Minibinder designs against a Campylobacterota DUF86 domain-containing protein

The target is a DUF86 domain-containing protein from Campylobacterota.

Target sequence: MYPKDELVKLQSAKNKIDTIYAITKRHGGITNALKDIEGQPAILMLLVAISEQFSKLAKKQSLILTNFNQEDIKGLISVRNYIAHDYDGINLSIIEDDLRENMPKVLETINQILENENLI

Starting binder sequence: HDEEIFRIYVFKVEGEIELEDGEIIKIQIFILLIIFEDGEIEVFAFAWDKNDDDIDIYVDVVEVIKDDNEAMIRFRIYVDDEVFDLEVWLNLEH

Here is the predicted structure of the unmutated complex.
Amino acid sequence: MYPKDELVKLQSAKNKIDTIYAITKRHGGITNALKDIEGQPAILMLLVAISEQFSKLAKKQSLILTNFNQEDIKGLISVRNYIAHDYDGINLSIIEDDLRENMPKVLETINQILENENLI
Amino acid sequence: HDEEIFRIYVFKVEGEIELEDGEIIKIQIFILLIIFEDGEIEVFAFAWDKNDDDIDIYVDVVEVIKDDNEAMIRFRIYVDDEVFDLEVWLNLEH
């Protein structure tokens, strides 16, 4: 249904999102992972990479993005700019809120698309 | 990948790339290396221009070779329509 290059970007984003939550599980929760000297930079790097996948889809005006809440997508793309300035100066409560509130919704939408395409 | 994570490494590598027009770009490459309990490895990398210029930079991880205490990672770096290959050796003893 969707072009393969769009589906590959969502699969890449899903792998990175799943990896974030594996890191948070390793540390006993999102708050603890974001306090960890290794967990924090890993999560921030993965968020940048996820944001970049969605930015590429948005630049091409990809129809696959119509499946998502547009404010959530706008916020996800903006996270990259927020982090890229200097990852040592980031307000971690904003990152934590994103991981608790927005990212699960994004992941659910990705999973529904990929299941409908028989890719998961 | 539902395996438990055994270890996480984060590295920052800095360097310079000279474009065909003579422009020198200072880049940072961030590398996330994850080792799972079953021994499987995932490597994530991305790069950006330290000066935050309006240049698109992205990175593919082409090859990963891991031994006991080190890893070699080969990258293909795309800067606009130019391609660069880079090889790094990472110390895993810390």

All structures here are predictions, and every statement about binding is computed from them, not measured.

Design 1 makes the change I5Q in the starting binder, and predicted affinity decreases. The binder's Ile5 sits in a loop, where it rests against the target's Ala22, Ile23 and Arg26 and forms a backbone hydrogen bond to that arginine. With glutamine, the binder has no reliably predicted placement on the target. A polar amide probably suits this largely nonpolar patch poorly. The starting binder remains the parent sequence.

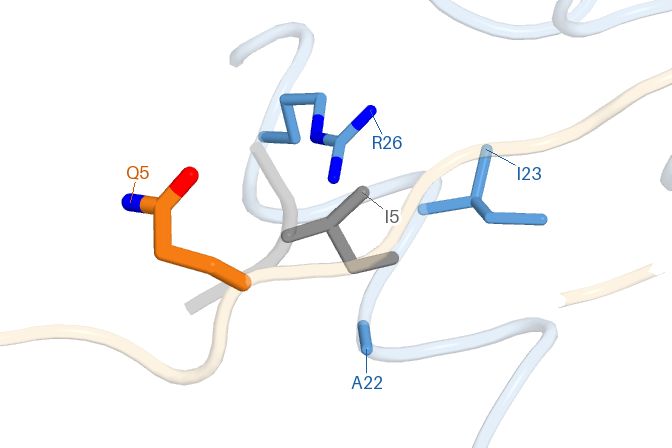
I5Q beside the target's Ala22, Ile23 and Arg26, with the old side chain in gray, the new one in orange and target residues in blue. The close-ups each come from a single predicted structure, whose polar contacts are dashed; the text follows the consensus of the predictions, so the two can differ.

Design 2 carries E16Q and ranks about level with the parent sequence. Binder position 16, in the first strand, makes no lasting target contact as either glutamate or glutamine, so removing its charge appears to matter little. The change is not kept.

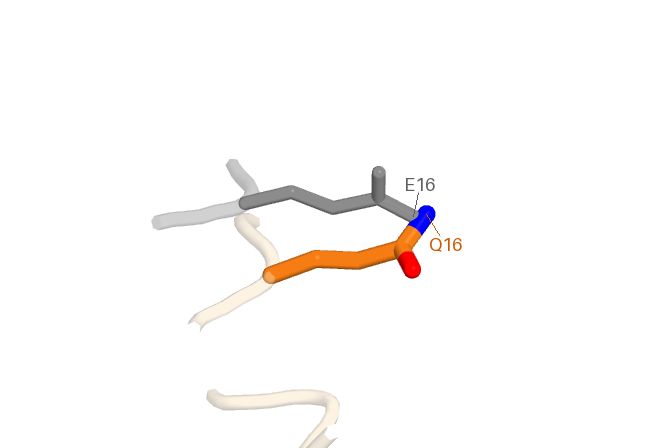
E16Q, with no target residue near enough to draw.

Design 3 combines L32V/F44P/F46Y, and computed binding goes up. In the binder's second strand, Val32 keeps leucine's contacts with the target's Ala42 and Met45 but gives up Leu46. In a binder loop, Phe44 lay against the target's Lys16 and Leu46, while Pro44 covers Met45 and Leu46. In the fourth strand, Tyr46 meets the target's Arg80 and Ala84, where phenylalanine met Met45 and Val48.

The binder's Phe30 also gains the target's Pro41, and its Ile34 gains Thr19 and Leu46. Smaller side chains at 32 and 44 may let the sheet settle closer to the target's helices, though no single change can be credited. This becomes the parent sequence.

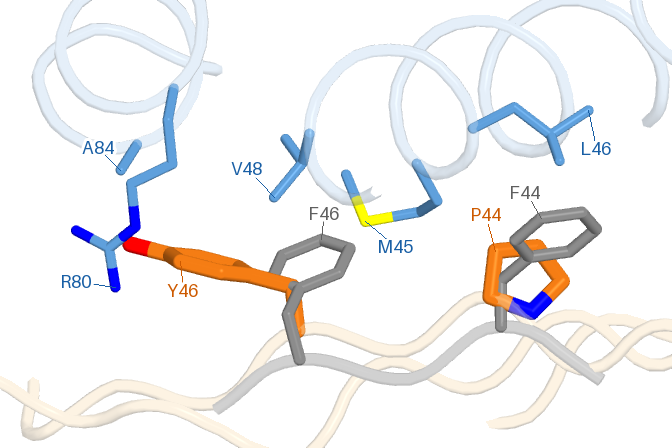
F46Y and F44P with the target's Met45, Leu46, Val48, Arg80 and Ala84, the old binder overlaid on the new pose.

Design 4 introduces P44A, which leaves predicted affinity essentially unchanged. Alanine touches the target's Met45 and Leu46 just as proline does, although the binder's Phe30 loses Pro41. A small nonpolar side chain seems sufficient here, even without the ring. The parent sequence keeps Pro44.

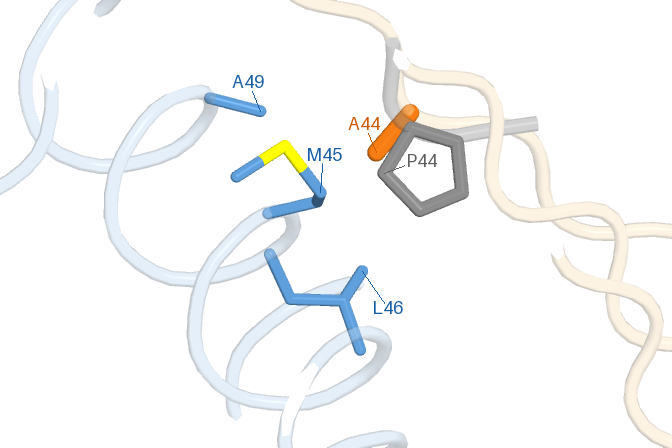
P44A near the target's Met45, Leu46 and Ala49.

Design 5, I5L/F30D/Y58K, is computed to be strongly unfavorable. The binder's Leu5 holds none of isoleucine's contacts, and its neighbor Phe6 takes over the target's Ala22, Ile23 and Arg26. In the second strand, Phe30 covered the target's Pro41, Met45 and Tyr87, but aspartate only grazes Tyr87. In the fifth strand, Lys58 loses tyrosine's contacts with the target's Glu52 and Arg80. A charge facing the hydrophobic patch around Met45 is a plausible cost, but all three sites lose contact together. None of the changes is kept.

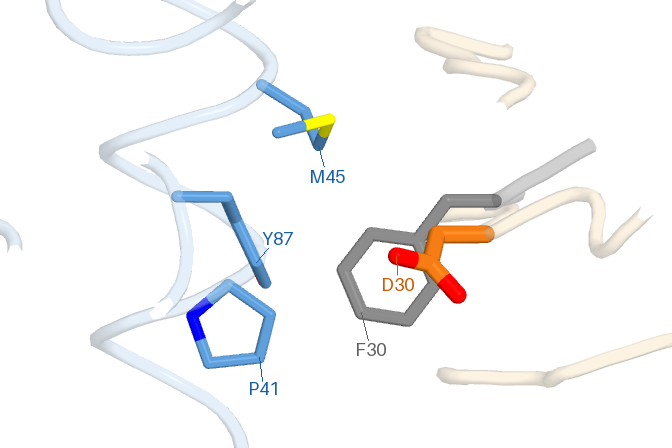
F30D with the target's Pro41, Met45 and Tyr87.

With Y46M, design 6 ranks higher. The binder's Tyr46 lay against the target's Arg80 and Ala84. Methionine keeps Ala84, lets go of Arg80, and reaches Met45 and Val48, which the original phenylalanine touched. Its flexible, nonpolar chain probably spans this hydrophobic surface more easily than a rigid ring. This is the new parent sequence.

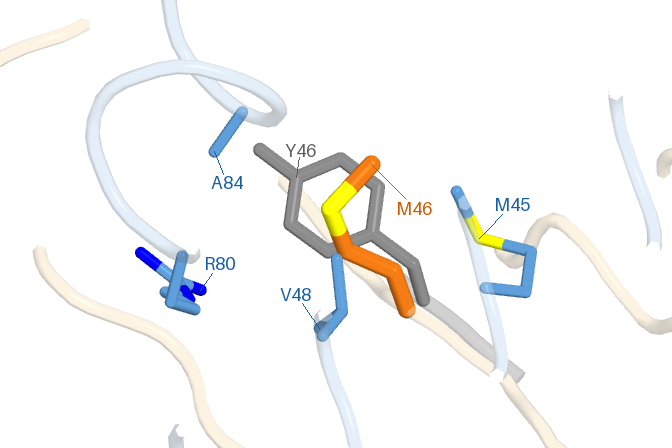
Y46M among the target's Met45, Val48, Arg80 and Ala84.

Design 7 carries I8L/A45E/Y58D, and computed binding goes down sharply. In the parent sequence, the binder's first-strand Ile8 touches the target's Glu38 and Ala42, fourth-strand Ala45 skims Met45 and Val48, and Tyr58 lies on Glu52 and Arg80. The variant has no dependable predicted pose, so its contacts cannot be read. New acids beside a nonpolar patch and beside the target's Glu52 could both contribute. The changes are dropped.

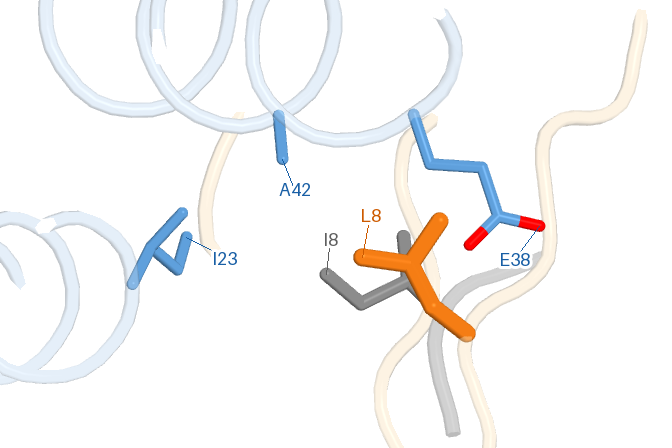
I8L with the target's Ile23, Glu38 and Ala42, the variant overlaid on the earlier design's pose.

For design 8, I34T, predicted affinity decreases steeply. The binder's Ile34, in the second strand, bridges the target's Thr19 and Leu46. Threonine retains only Thr19, and the binder's Ile8 also loses the target's Ala42. Threonine is branched like isoleucine but shorter and polar, which suggests that this site needs hydrophobic bulk reaching Leu46. Ile34 stays.

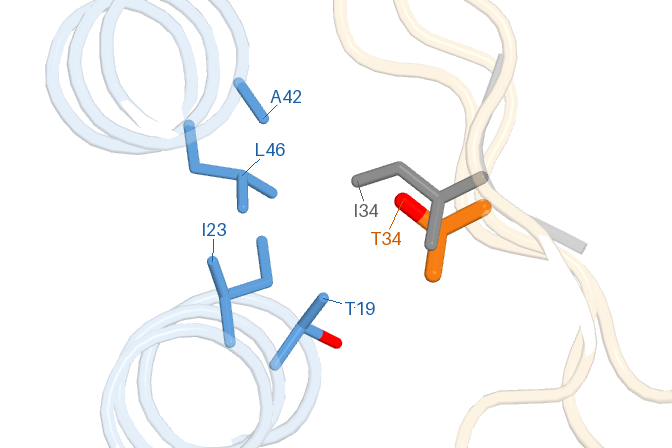
I34T with the target's Thr19, Ile23, Ala42 and Leu46.

Design 9 makes the change A47D and ranks far lower. The binder's Ala47, in the fourth strand, only brushes the target's Arg80, and aspartate forms no persistent contact, not even a salt bridge to that arginine. So small a contact loss does not explain the result. Aspartate is a poor strand former and may disturb the sheet. The change is discarded.

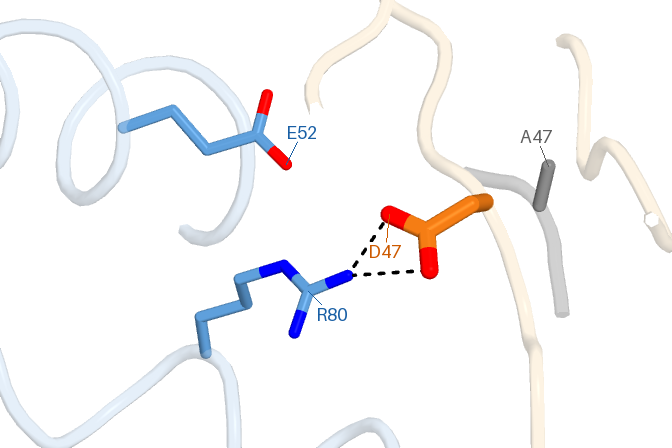
A47D near the target's Glu52 and Arg80.

Design 10 combines I8F/F36W/Y58F, and computed binding goes down by a wide margin. The binder's Phe8 adds the target's Gly39 to Glu38 and Ala42, and Trp36, in the second strand, adds Ala22 to Thr19. Phe58 keeps the target's Glu52 but loses Arg80. Meanwhile the binder's Ile34 comes off both Thr19 and Leu46, and its Glu42 trades a salt bridge with the target's Lys16 for a hydrogen bond to Thr19. The larger rings may prop the sheet away from the target, undoing the Ile34 packing that mattered in design 8. The parent sequence stands.

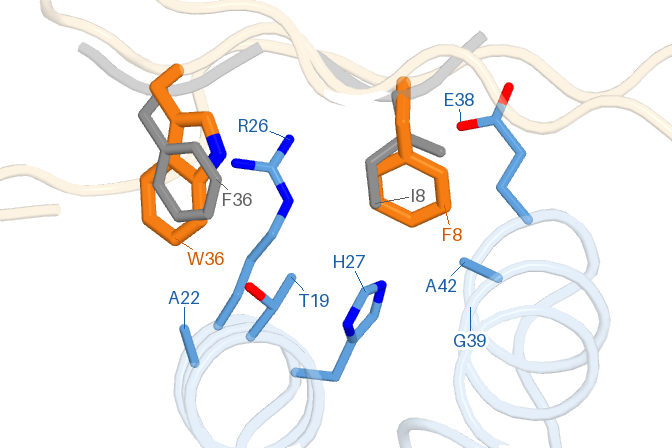
I8F and F36W with the target's Thr19, Ala22, Arg26, His27, Glu38, Gly39 and Ala42.

Design 11 has Y58D alone, which is computed to be unfavorable. In place of a tyrosine lying on the target's Glu52 and Arg80, the binder now holds a negative charge close to Glu52, and repulsion is the likely cost. The drop is smaller than in design 7, suggesting that the other changes there also did harm. Aspartate is not carried forward.

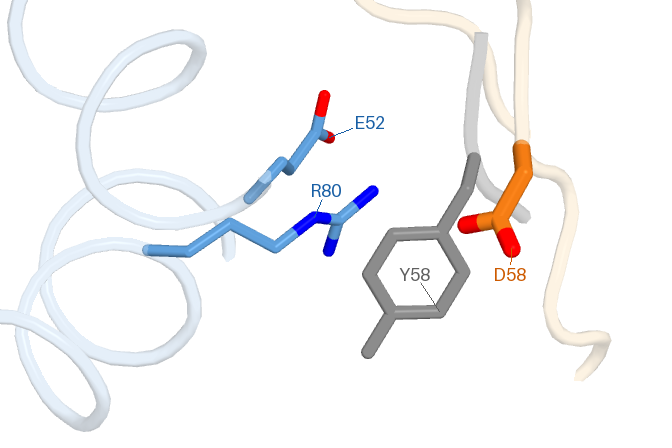
Y58D beside the target's Glu52 and Arg80.

In design 12, F30I, predicted affinity increases. The binder's Ile30 keeps phenylalanine's contacts with the target's Met45 and Tyr87 and gives up Pro41, so added contact is not the explanation. Isoleucine stays hydrophobic, unlike the aspartate of design 5, and its compact, branched shape may suit the strand and this surface better than a ring. This becomes the parent sequence.

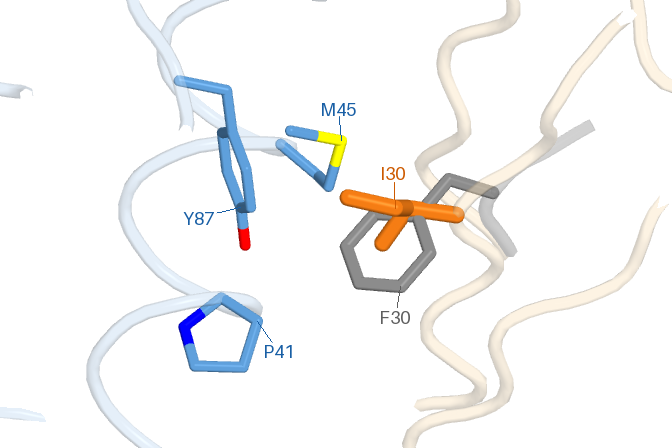
F30I with the target's Pro41, Met45 and Tyr87.

Design 13 carries K12E, and computed binding holds steady. The binder's Lys12, in the first strand, has no consistent target contact, and glutamate just grazes the target's Tyr87. The position seems too peripheral for a charge reversal to count. Lys12 is retained.

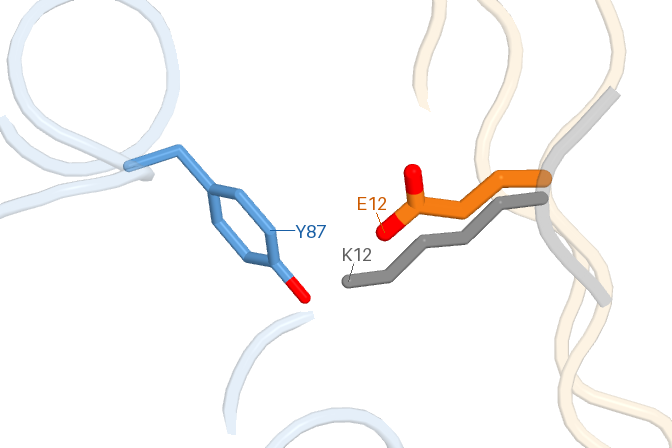
K12E near the target's Tyr87.

Design 14, W48Y/D53P/Y58S, is computed to be favorable. The binder's fourth-strand Trp48 has no stable target contact in the parent sequence, whereas tyrosine rests on the target's Ala84. In a binder loop, Asp53 touched only the target's His85, while Pro53 covers Ala84 and His85 and makes a backbone hydrogen bond to Arg80. Ser58 keeps the target's Glu52 and releases Arg80.

Elsewhere, the binder's Asp54 gains a hydrogen bond to the target's His85, its Asp56 gains a salt bridge with Lys59, and its Ile8 replaces Val10 against Glu38. Proline may hold the loop in a shape that fits the target's helix, and serine avoids the charge that aspartate brought to position 58, but their separate effects are unknown. All three changes enter the parent sequence.

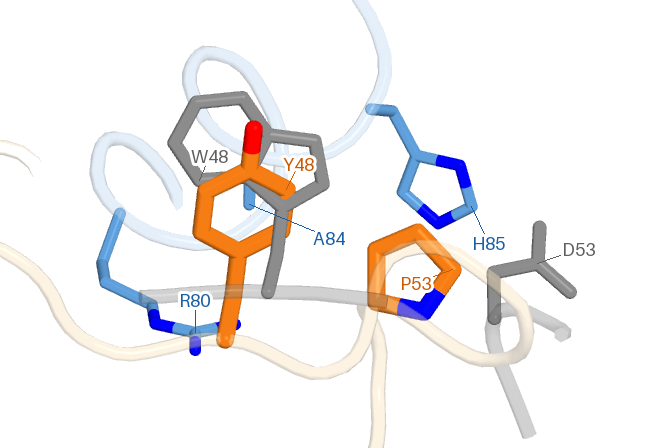
D53P and W48Y with the target's Arg80, Ala84 and His85.

With I5V, design 15 ranks about the same. The binder's Val5 keeps both the packing and the backbone hydrogen bond with the target's Arg26, but no longer reaches Ala22 or Ile23. Set against glutamine in design 1, this suggests that a branched nonpolar side chain suffices even when shorter. The parent sequence keeps Ile5.

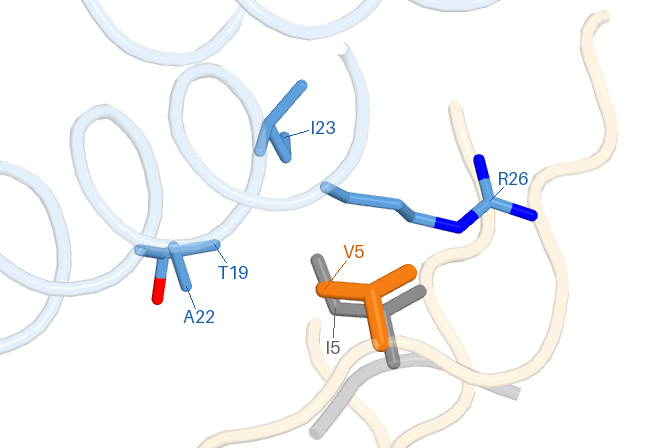
I5V with the target's Thr19, Ala22, Ile23 and Arg26.

Design 16 introduces F6E, with no real shift in predicted affinity. At the start of the binder's first strand, phenylalanine and glutamate each make only glancing contact with the target's Arg26. No salt bridge appears, so the opposite charge seems to bring nothing. The change is not adopted.

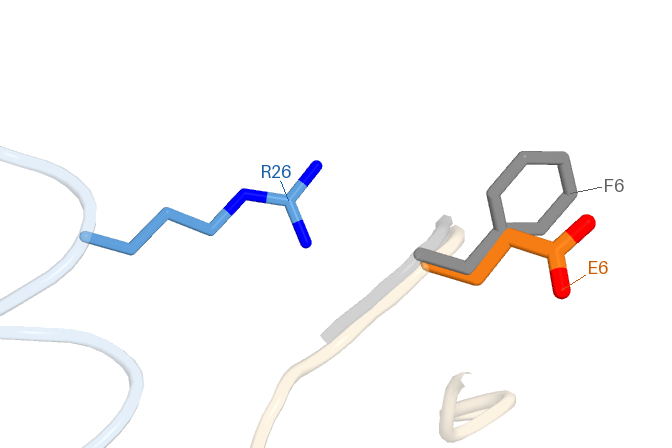
F6E beside the target's Arg26.

Design 17 combines P44L/P53S/I55Y and ranks lower. The binder's Leu44 touches the target's Met45 and Leu46 as proline did. Ser53 loses the target's Ala84 and the backbone bond to Arg80, and only skims His85. In the same loop, Tyr55 lacks even isoleucine's faint contact with Arg80.

The binder's Ile34 and Glu42 both lose the target's Thr19, and its Ala47 loses a backbone bond to Arg80. New contacts from the binder's Phe6 to Arg26 and Met46 to Tyr87 apparently do not compensate. A looser loop at 53 or crowding at 44 could each be responsible. The parent sequence is unchanged.

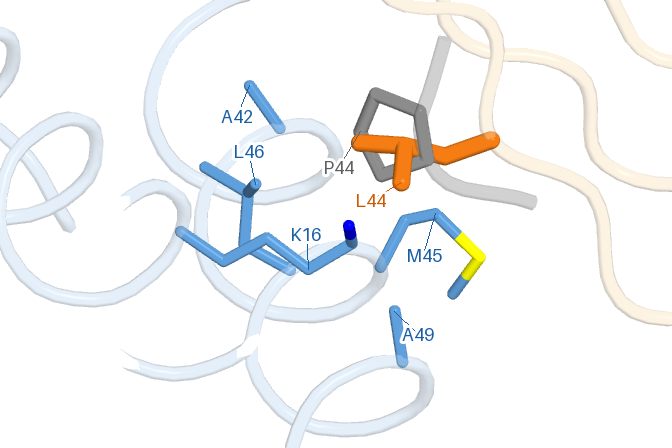
P44L with the target's Lys16, Ala42, Met45, Leu46 and Ala49.

Design 18 carries I5V/I41L/P44A, and computed binding stays level. This time the binder's Val5 keeps all of isoleucine's contacts with the target's Ala22, Ile23 and Arg26. Position 41, in the third strand, stays off the target, and Ala44 still touches Met45 and Leu46. The binder's Glu42 exchanges its hydrogen bond to Thr19 for packing on Lys16, and its Phe6 gains a backbone bond to Arg26. The result agrees with designs 4 and 15, and the changes are not kept.

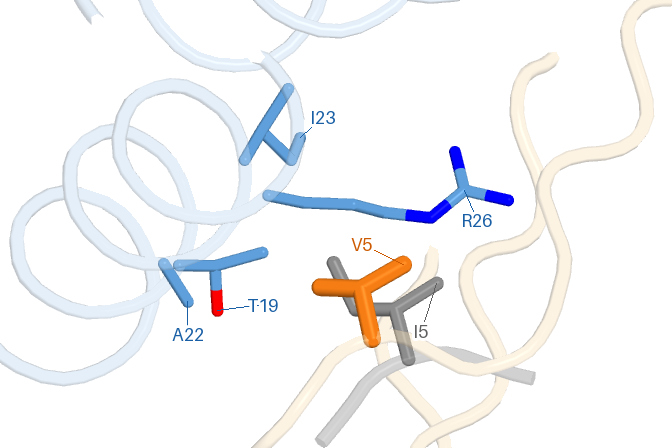
I5V in this combination, with the target's Thr19, Ala22, Ile23 and Arg26.

The best overall is design 14, which ranks far higher than the starting binder and has a confidently predicted interface. Its net changes are F30I/L32V/F44P/F46M/W48Y/D53P/Y58S.

Final binder sequence: HDEEIFRIYVFKVEGEIELEDGEIIKIQIIIVLIIFEDGEIEVPAMAYDKNDPDIDISVDVVEVIKDDNEAMIRFRIYVDDEVFDLEVWLNLEH

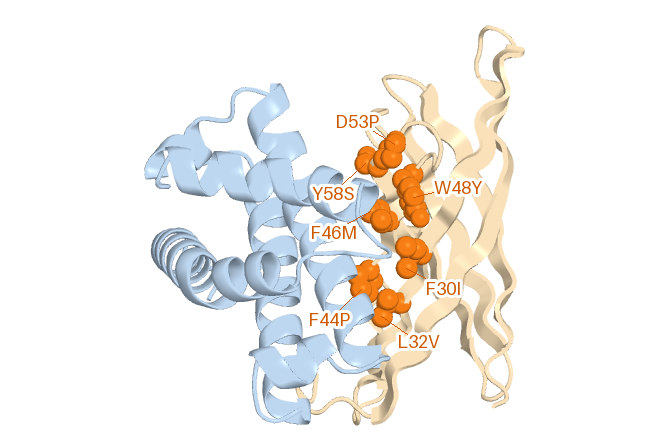
The whole final complex, with the target in pale blue, the binder in pale orange and side chains that differ from the start as orange spheres.

The predictions favor a binder sheet that lays compact or flexible hydrophobic side chains across the target's helices. Binder Ile30, Val32 and proline or alanine at 44 surround the target's Met45, Ile34 bridges Thr19 and Leu46, and Met46 stretches from Met45 and Val48 to Ile83 and Ala84. At one edge, isoleucine or valine at binder position 5 sits by the target's Arg26. At the other, the best design uses Tyr48 and Pro53 against the target's Ala84, backbone hydrogen bonds from 47, 53 and 57 to Arg80, and Asp54 against Asn81 and His85. Its Asp56 and Asp60 pair with the target's Lys59 and Lys56.

The predictions disfavor the polar side chains tried at binder positions 5 and 34, aspartate at 47, and an acid at 58 beside the target's Glu52. Charges at 30 or 45 and larger rings at 8 and 36 also look costly, though these appear only in combinations. The changes tried at binder positions 6, 12, 16 and 41 make little difference to computed binding.